The starting design was a nanobody (VHH) that sat against helices and neighbouring loops of its target, a bacterial YcfA-like protein. All structures and binding outcomes described here were computed rather than measured.

Target sequence: MSKWGKLITRICNLSKDLRFDELRKVLESCGYEMNAPRSGSSHYTFRKQGCAPITIPKHEPIKKVYVEMVRQIVESEAENDEDAE

Starting design: QVQLVESGGALVQPGGSLRLSCAASGFFVIAFRMRWYRQAPGKEREWVAGITSLKGSTKYEDSVKGRFTISRDDARNTVYLQMNSLKPEDTAVYYCAKIERGGPGSNRYYWGQGTQVTVSS

Residues are numbered sequentially along each chain, not by an antibody scheme. In the binder's CDR1, Phe27, Phe28 and Phe32 gathered around target Ser29, while CDR2 lay against target Ile8 and Ala78. CDR3 met target Lys48, Gln49, Ser76 and Glu77, and binder Arg33, Arg35 and Trp47 reached the target's acidic tail. This design was the initial running best.

The first candidate was Leu54Phe+Gly102Asn. Leu54 in CDR2 had packed against target Ile8, and Gly102 in CDR3 had brushed the target loop from Lys48 to Cys51. For this binder, the pair was predicted to hinder binding. No reliable pose emerged. Either larger side chain may have crowded the interface, but their effects could not be separated.

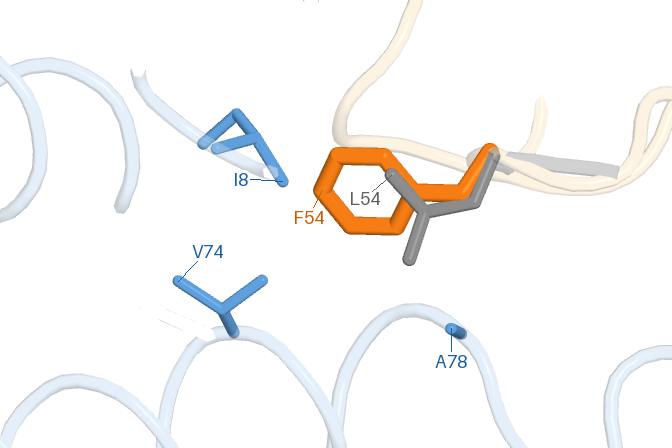
Leu54Phe overlaid on the earlier pose, with the old side chain gray, the new one orange, and target Ile8, Val74 and Ala78 blue. Throughout, dashed lines are the polar contacts of just the one model drawn; the text follows the consensus of the predictions, so the two can differ.

Arg35Gly removed a CDR1 side chain that had hydrogen-bonded to the backbone of target Asp83. The predicted call was reduced binding, and the binder could not be placed with confidence. Losing both reach and positive charge beside the acidic tail was a plausible cause.

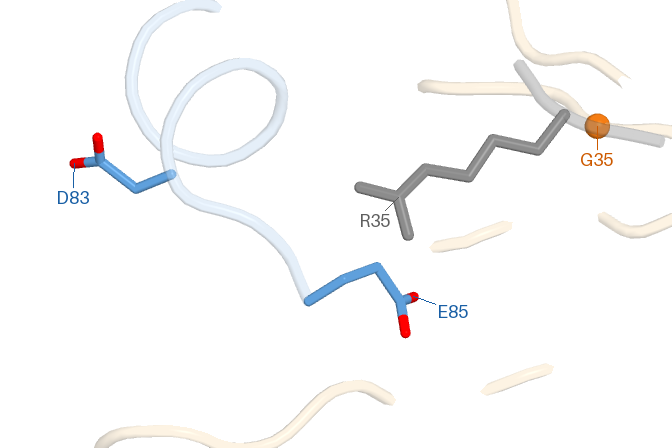
Arg35Gly with target Asp83 and Glu85.

Gly26Gln added a polar side chain at a CDR1 position that had only grazed target Ser29. It left predicted binding essentially unchanged and was not carried forward. Glutamine made the same marginal contact, suggesting a site at the rim of the interface.

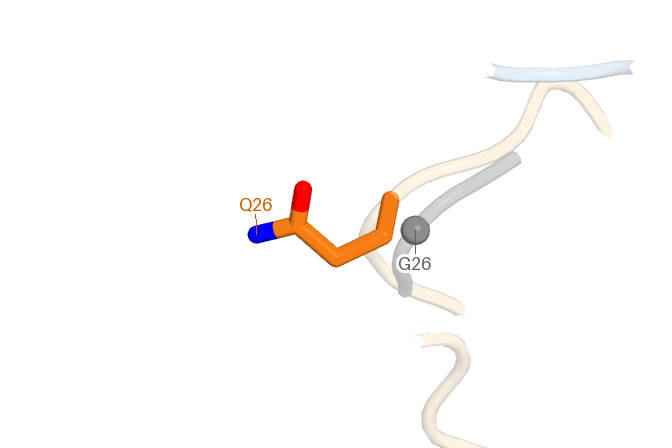
Gly26Gln, with no target residue close enough to be drawn.

Leu54Ile+Ile99Met altered the leucine resting on target Ile8 and a CDR3 residue in faint contact with target Glu77. Together, the changes hindered modelled binding and left the pose uncertain. Both preserved hydrophobic character, so side-chain shape may have mattered, though neither could be blamed individually.

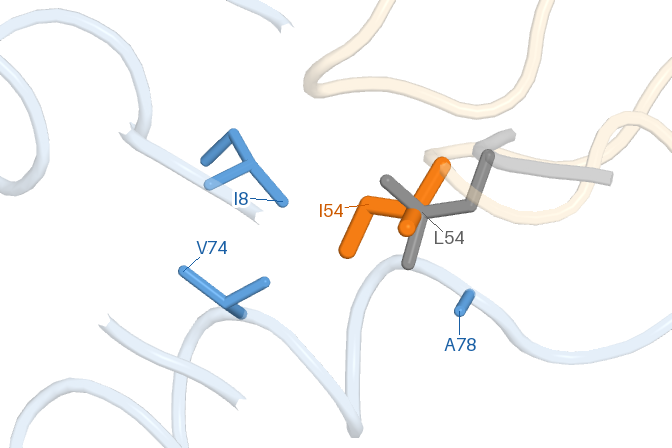
Leu54Ile with target Ile8, Val74 and Ala78.

Arg35His put an imidazole in place of the arginine bonded to the backbone of target Asp83. The prediction was for reduced binding, with no dependable placement. Histidine is shorter and mostly uncharged, so this result and the glycine one both pointed to a need for a long, positive side chain.

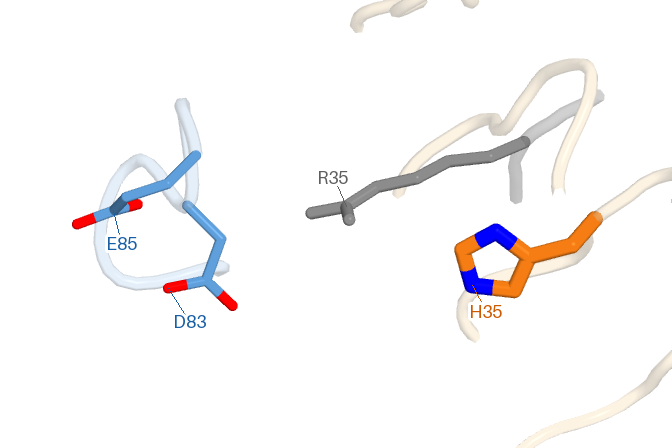
Arg35His with target Asp83 and Glu85.

Phe27Leu exchanged a CDR1 ring lying against target Ser29 for a smaller aliphatic group. It weakened predicted binding to the target. The complex was too uncertain to show new contacts, but the ring may have provided flat packing or supported the shape of CDR1.

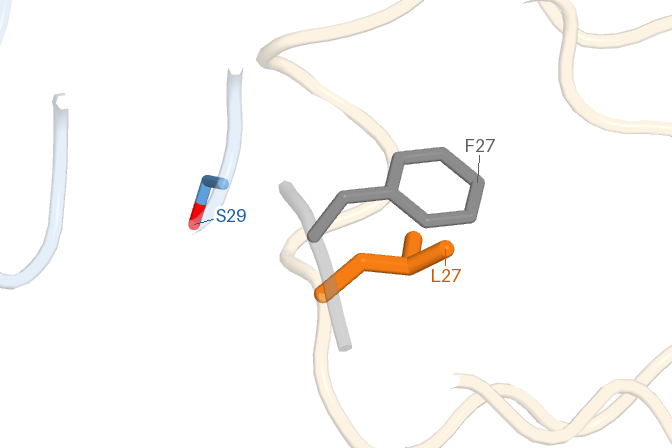
Phe27Leu beside target Ser29.

Arg33Lys kept the positive charge of a CDR1 residue that had leaned on target Asp81. In this binder, the change was computed to hinder binding, and no clear pose was found. Charge alone seemed insufficient, perhaps because arginine's broad guanidinium group offers more packing and hydrogen-bonding options.

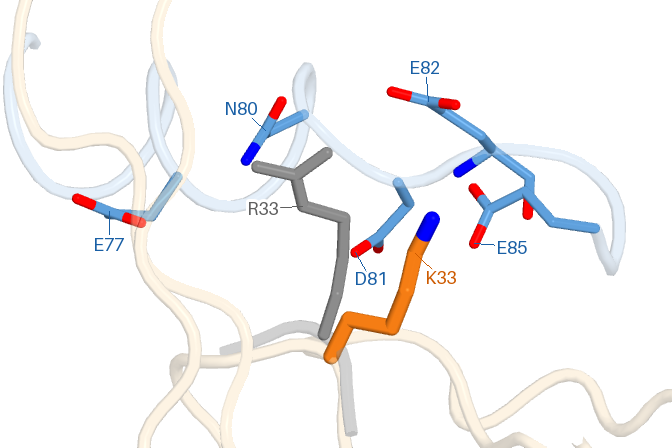
Arg33Lys among target Glu77, Asn80, Asp81, Glu82 and Glu85.

Glu100Leu replaced the CDR3 glutamate that had packed against target Lys48 and formed a salt bridge with it. The computed call was reduced binding, without a trustworthy pose. Leucine cannot pair with the lysine's charge, which probably accounted for the loss.

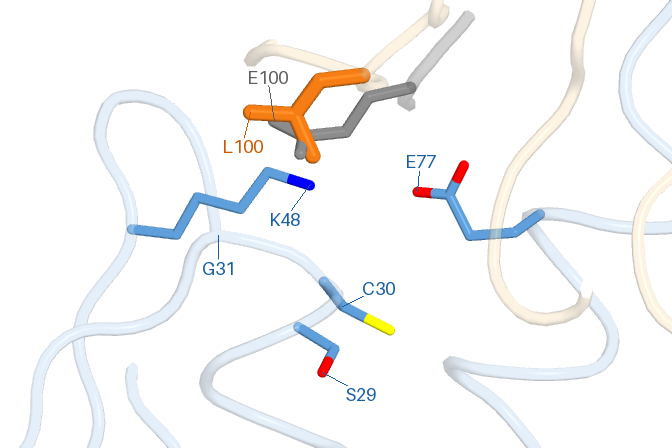
Glu100Leu with target Ser29, Cys30, Gly31, Lys48 and Glu77.

Ser53Arg lengthened a CDR2 residue that had touched target Ala78 and hydrogen-bonded to its backbone. The change weakened modelled binding. The binder had no well-defined placement, possibly because arginine was too bulky for a position so near the target helix.

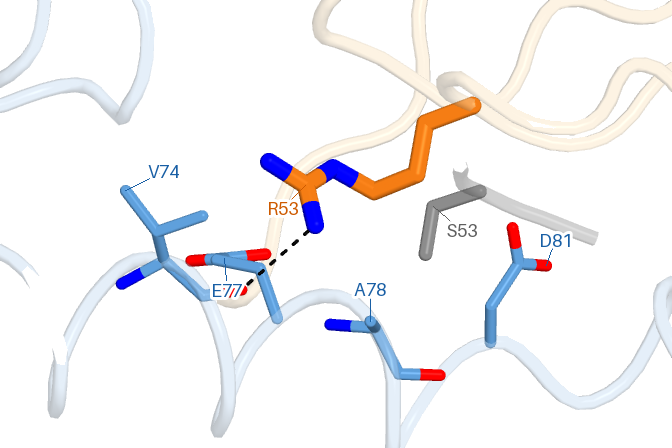
Ser53Arg with target Val74, Glu77, Ala78 and Asp81.

Pro104Asp introduced an acid where CDR3 had skimmed target Gly50. It was expected to hinder this nanobody's binding, and the pose became unreliable. The contacts did not explain the result, although proline may have helped hold the loop's shape.

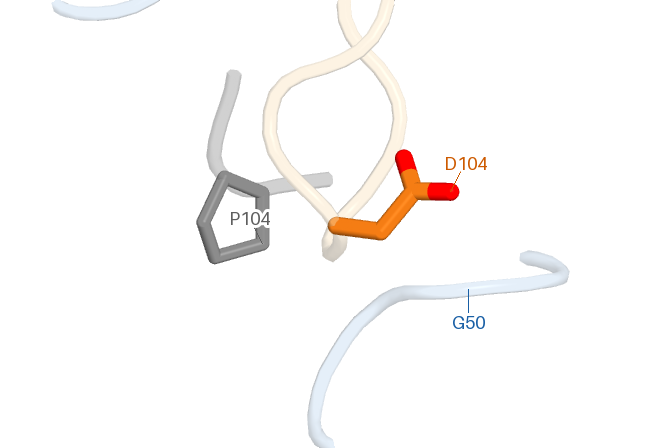
Pro104Asp near target Gly50.

Arg108Tyr changed a CDR3 residue that had lain against target Gln49 and bonded to its backbone. The prediction showed little effect on binding, and the starting design remained the running best. Tyrosine kept the hydrogen bond but not the packing, and binder Phe28 lost its backbone hydrogen bond to target Ser29. A positive charge appeared dispensable here.

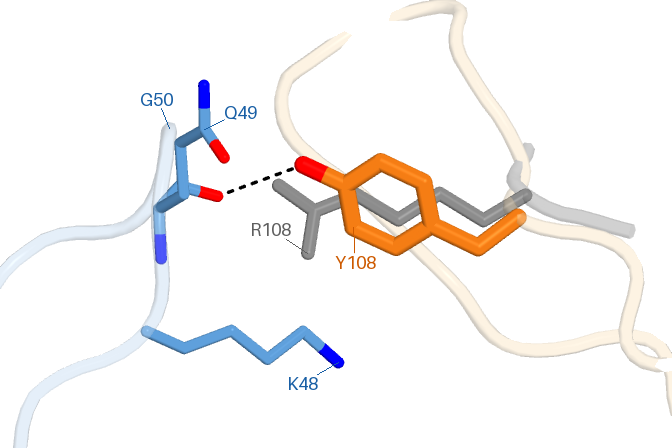
Arg108Tyr with target Lys48, Gln49 and Gly50.

Ala31Ile enlarged a CDR1 residue that had scarcely reached target Ile8 and Glu77. It strengthened predicted binding, and this candidate became the running best. Isoleucine packed against target Ile8, Cys30 and Glu77, while binder Leu54 gave up its contact with Ile8. The branched side chain probably filled a largely hydrophobic space that alanine had left open.

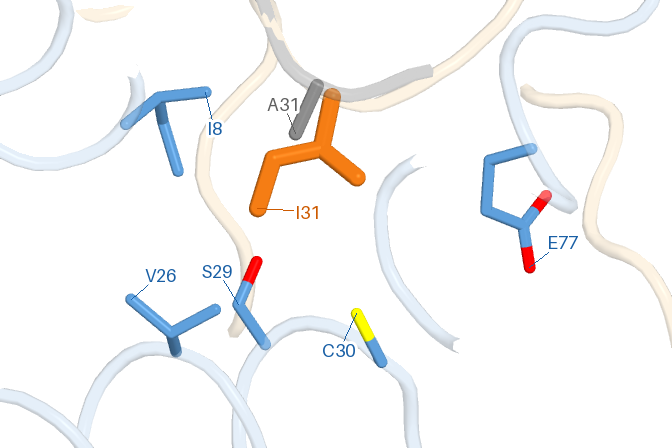
Ala31Ile with target Ile8, Val26, Ser29, Cys30 and Glu77.

Gly26Lys+Ser53Ala was made on that background. Gly26 had been in slight contact with target Glu28 and Ser29, and Ser53 had packed against target Ala78 and bonded to its backbone. The pair helped modelled binding, and both changes were carried forward. Lys26 remained peripheral, Ala53 kept the packing without the hydrogen bond, and binder Arg33 gained contact with target Asn80. A smaller residue 53 may have eased the fit, but neither change was tested alone.

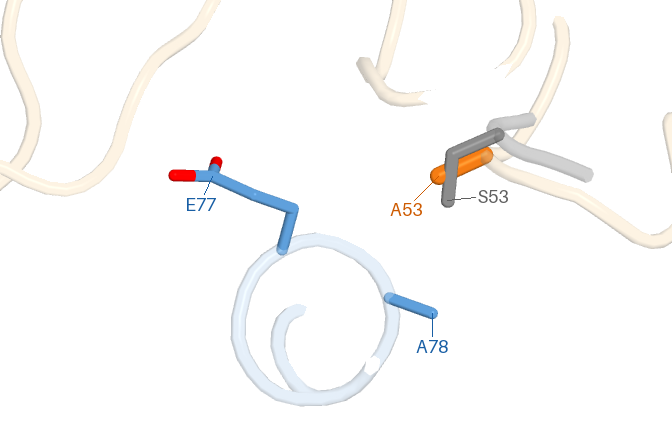
Ser53Ala with target Glu77 and Ala78.

Ile31Lys placed a charge where isoleucine had nestled among target Ile8, Cys30 and Glu77. The predicted call was greatly reduced binding, with no credible pose. Despite the nearby glutamate, the site apparently needed nonpolar packing, and burying a lysine there would be costly.

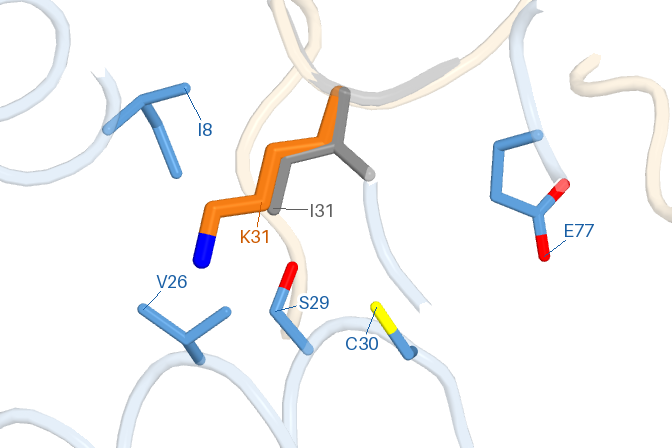
Ile31Lys overlaid on the earlier pose, with target Ile8, Val26, Ser29, Cys30 and Glu77.

Lys26Tyr substituted a ring for the lysine at the fringe of target Glu28 and Ser29. It left computed binding about the same and was not kept. Tyrosine was just as peripheral. Elsewhere, binder Arg35 gained a hydrogen bond to the backbone of target Asp83, and binder Arg33 lost its packing with target Asn80. As with glutamine, the identity of residue 26 seemed to matter little.

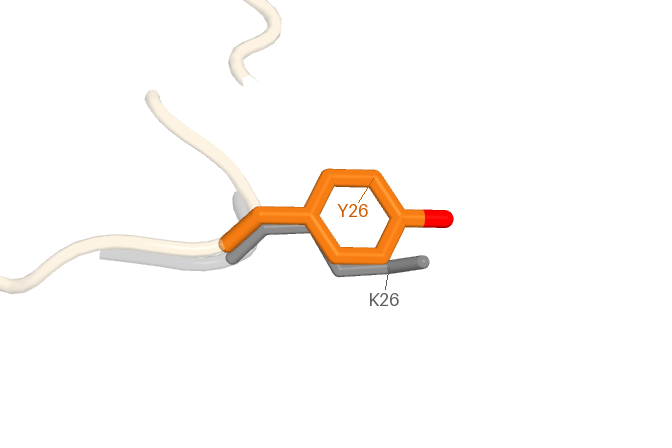
Lys26Tyr, with no target residue near enough to be shown.

Arg101Gly stripped the side chain from a CDR3 residue that had packed against target Ser76 and Glu77 and used its own backbone to hydrogen-bond with target Lys48 and Glu77. It sharply weakened predicted binding. Glycine retained only the bond to Glu77. Binder Arg33 also lost a hydrogen bond to the backbone of target Glu77, and binder Glu100 no longer packed against target Lys48. Lost packing and added flexibility probably loosened the surrounding interface.

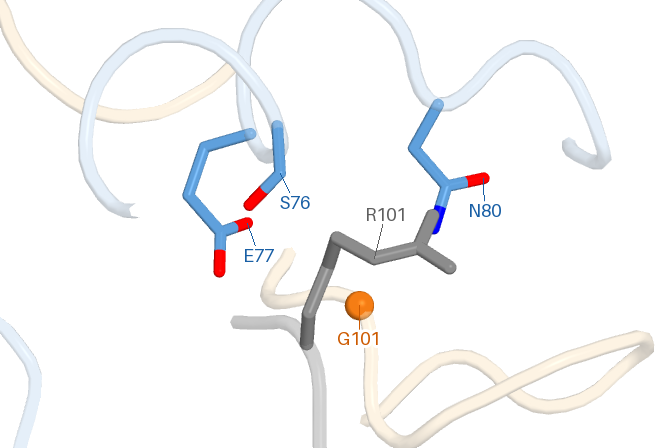
Arg101Gly with target Ser76, Glu77 and Asn80.

Ala53Gly removed the methyl group from the CDR2 residue resting on target Ala78. For this binder, the change was predicted to help binding, and it joined the running best. Gly53 formed a backbone-to-backbone hydrogen bond with Ala78, and binder Ile31, Arg33 and Leu54 gained packing against target Val74, Glu79 and Glu75, respectively. Glycine likely let the loop settle closer to the helix, consistent with the arginine and alanine candidates at this position.

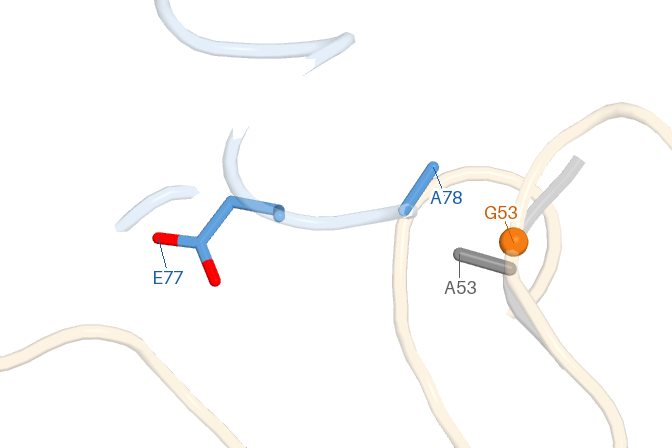
Ala53Gly with target Glu77 and Ala78.

The best design overall carried Gly26Lys+Ala31Ile+Ser53Gly relative to the start. Its predicted binding was far better than that of the starting design, and its interface was modelled with confidence.

Final design: QVQLVESGGALVQPGGSLRLSCAASKFFVIIFRMRWYRQAPGKEREWVAGITGLKGSTKYEDSVKGRFTISRDDARNTVYLQMNSLKPEDTAVYYCAKIERGGPGSNRYYWGQGTQVTVSS

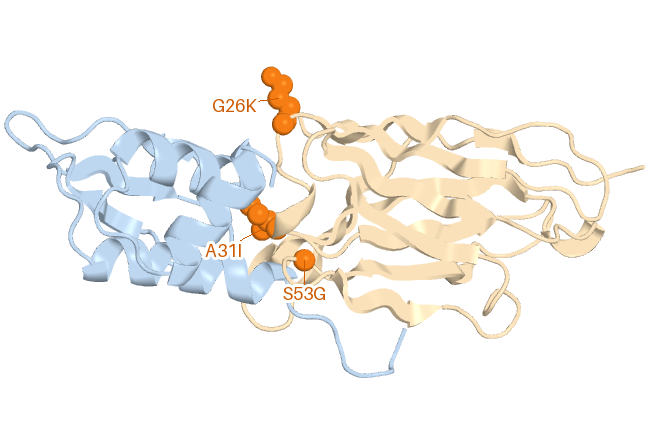
The final complex, with the target pale blue, the binder pale orange, and side chains that differ from the start as orange spheres.

Taken together, the predictions favored a hydrophobic CDR1 against the target's helices. Binder Phe27, Phe28 and Phe32 surrounded target Ser29, with Phe28 also reaching target Trp4, Lys25 and Val26. Position 31 was best served by a branched nonpolar side chain among target Ile8, Cys30, Val74 and Glu77. In CDR2, position 53 did best as glycine, with its backbone against target Ala78, while Leu54 covered the adjacent helix surface.

Around that core, the predictions favored long polar side chains matched to the target's charges and exposed backbone. Binder Glu100 paired with target Lys48, and binder Arg33 and Arg101 held the target stretch from Ser76 to Asn80. In the final complex, binder Arg35 and Lys59 formed salt bridges with target Glu85 and Asp83, respectively, although Lys59 was never varied. Binder positions 26 and 108 tolerated the changes tried.

The changes most to be avoided, by these predictions, were a lysine at binder position 31 and loss of the Arg101 side chain. Also disfavored were bulk at position 53, a nonpolar residue at 100, shorter replacements for Phe27, Arg33 or Arg35, and aspartate in place of Pro104.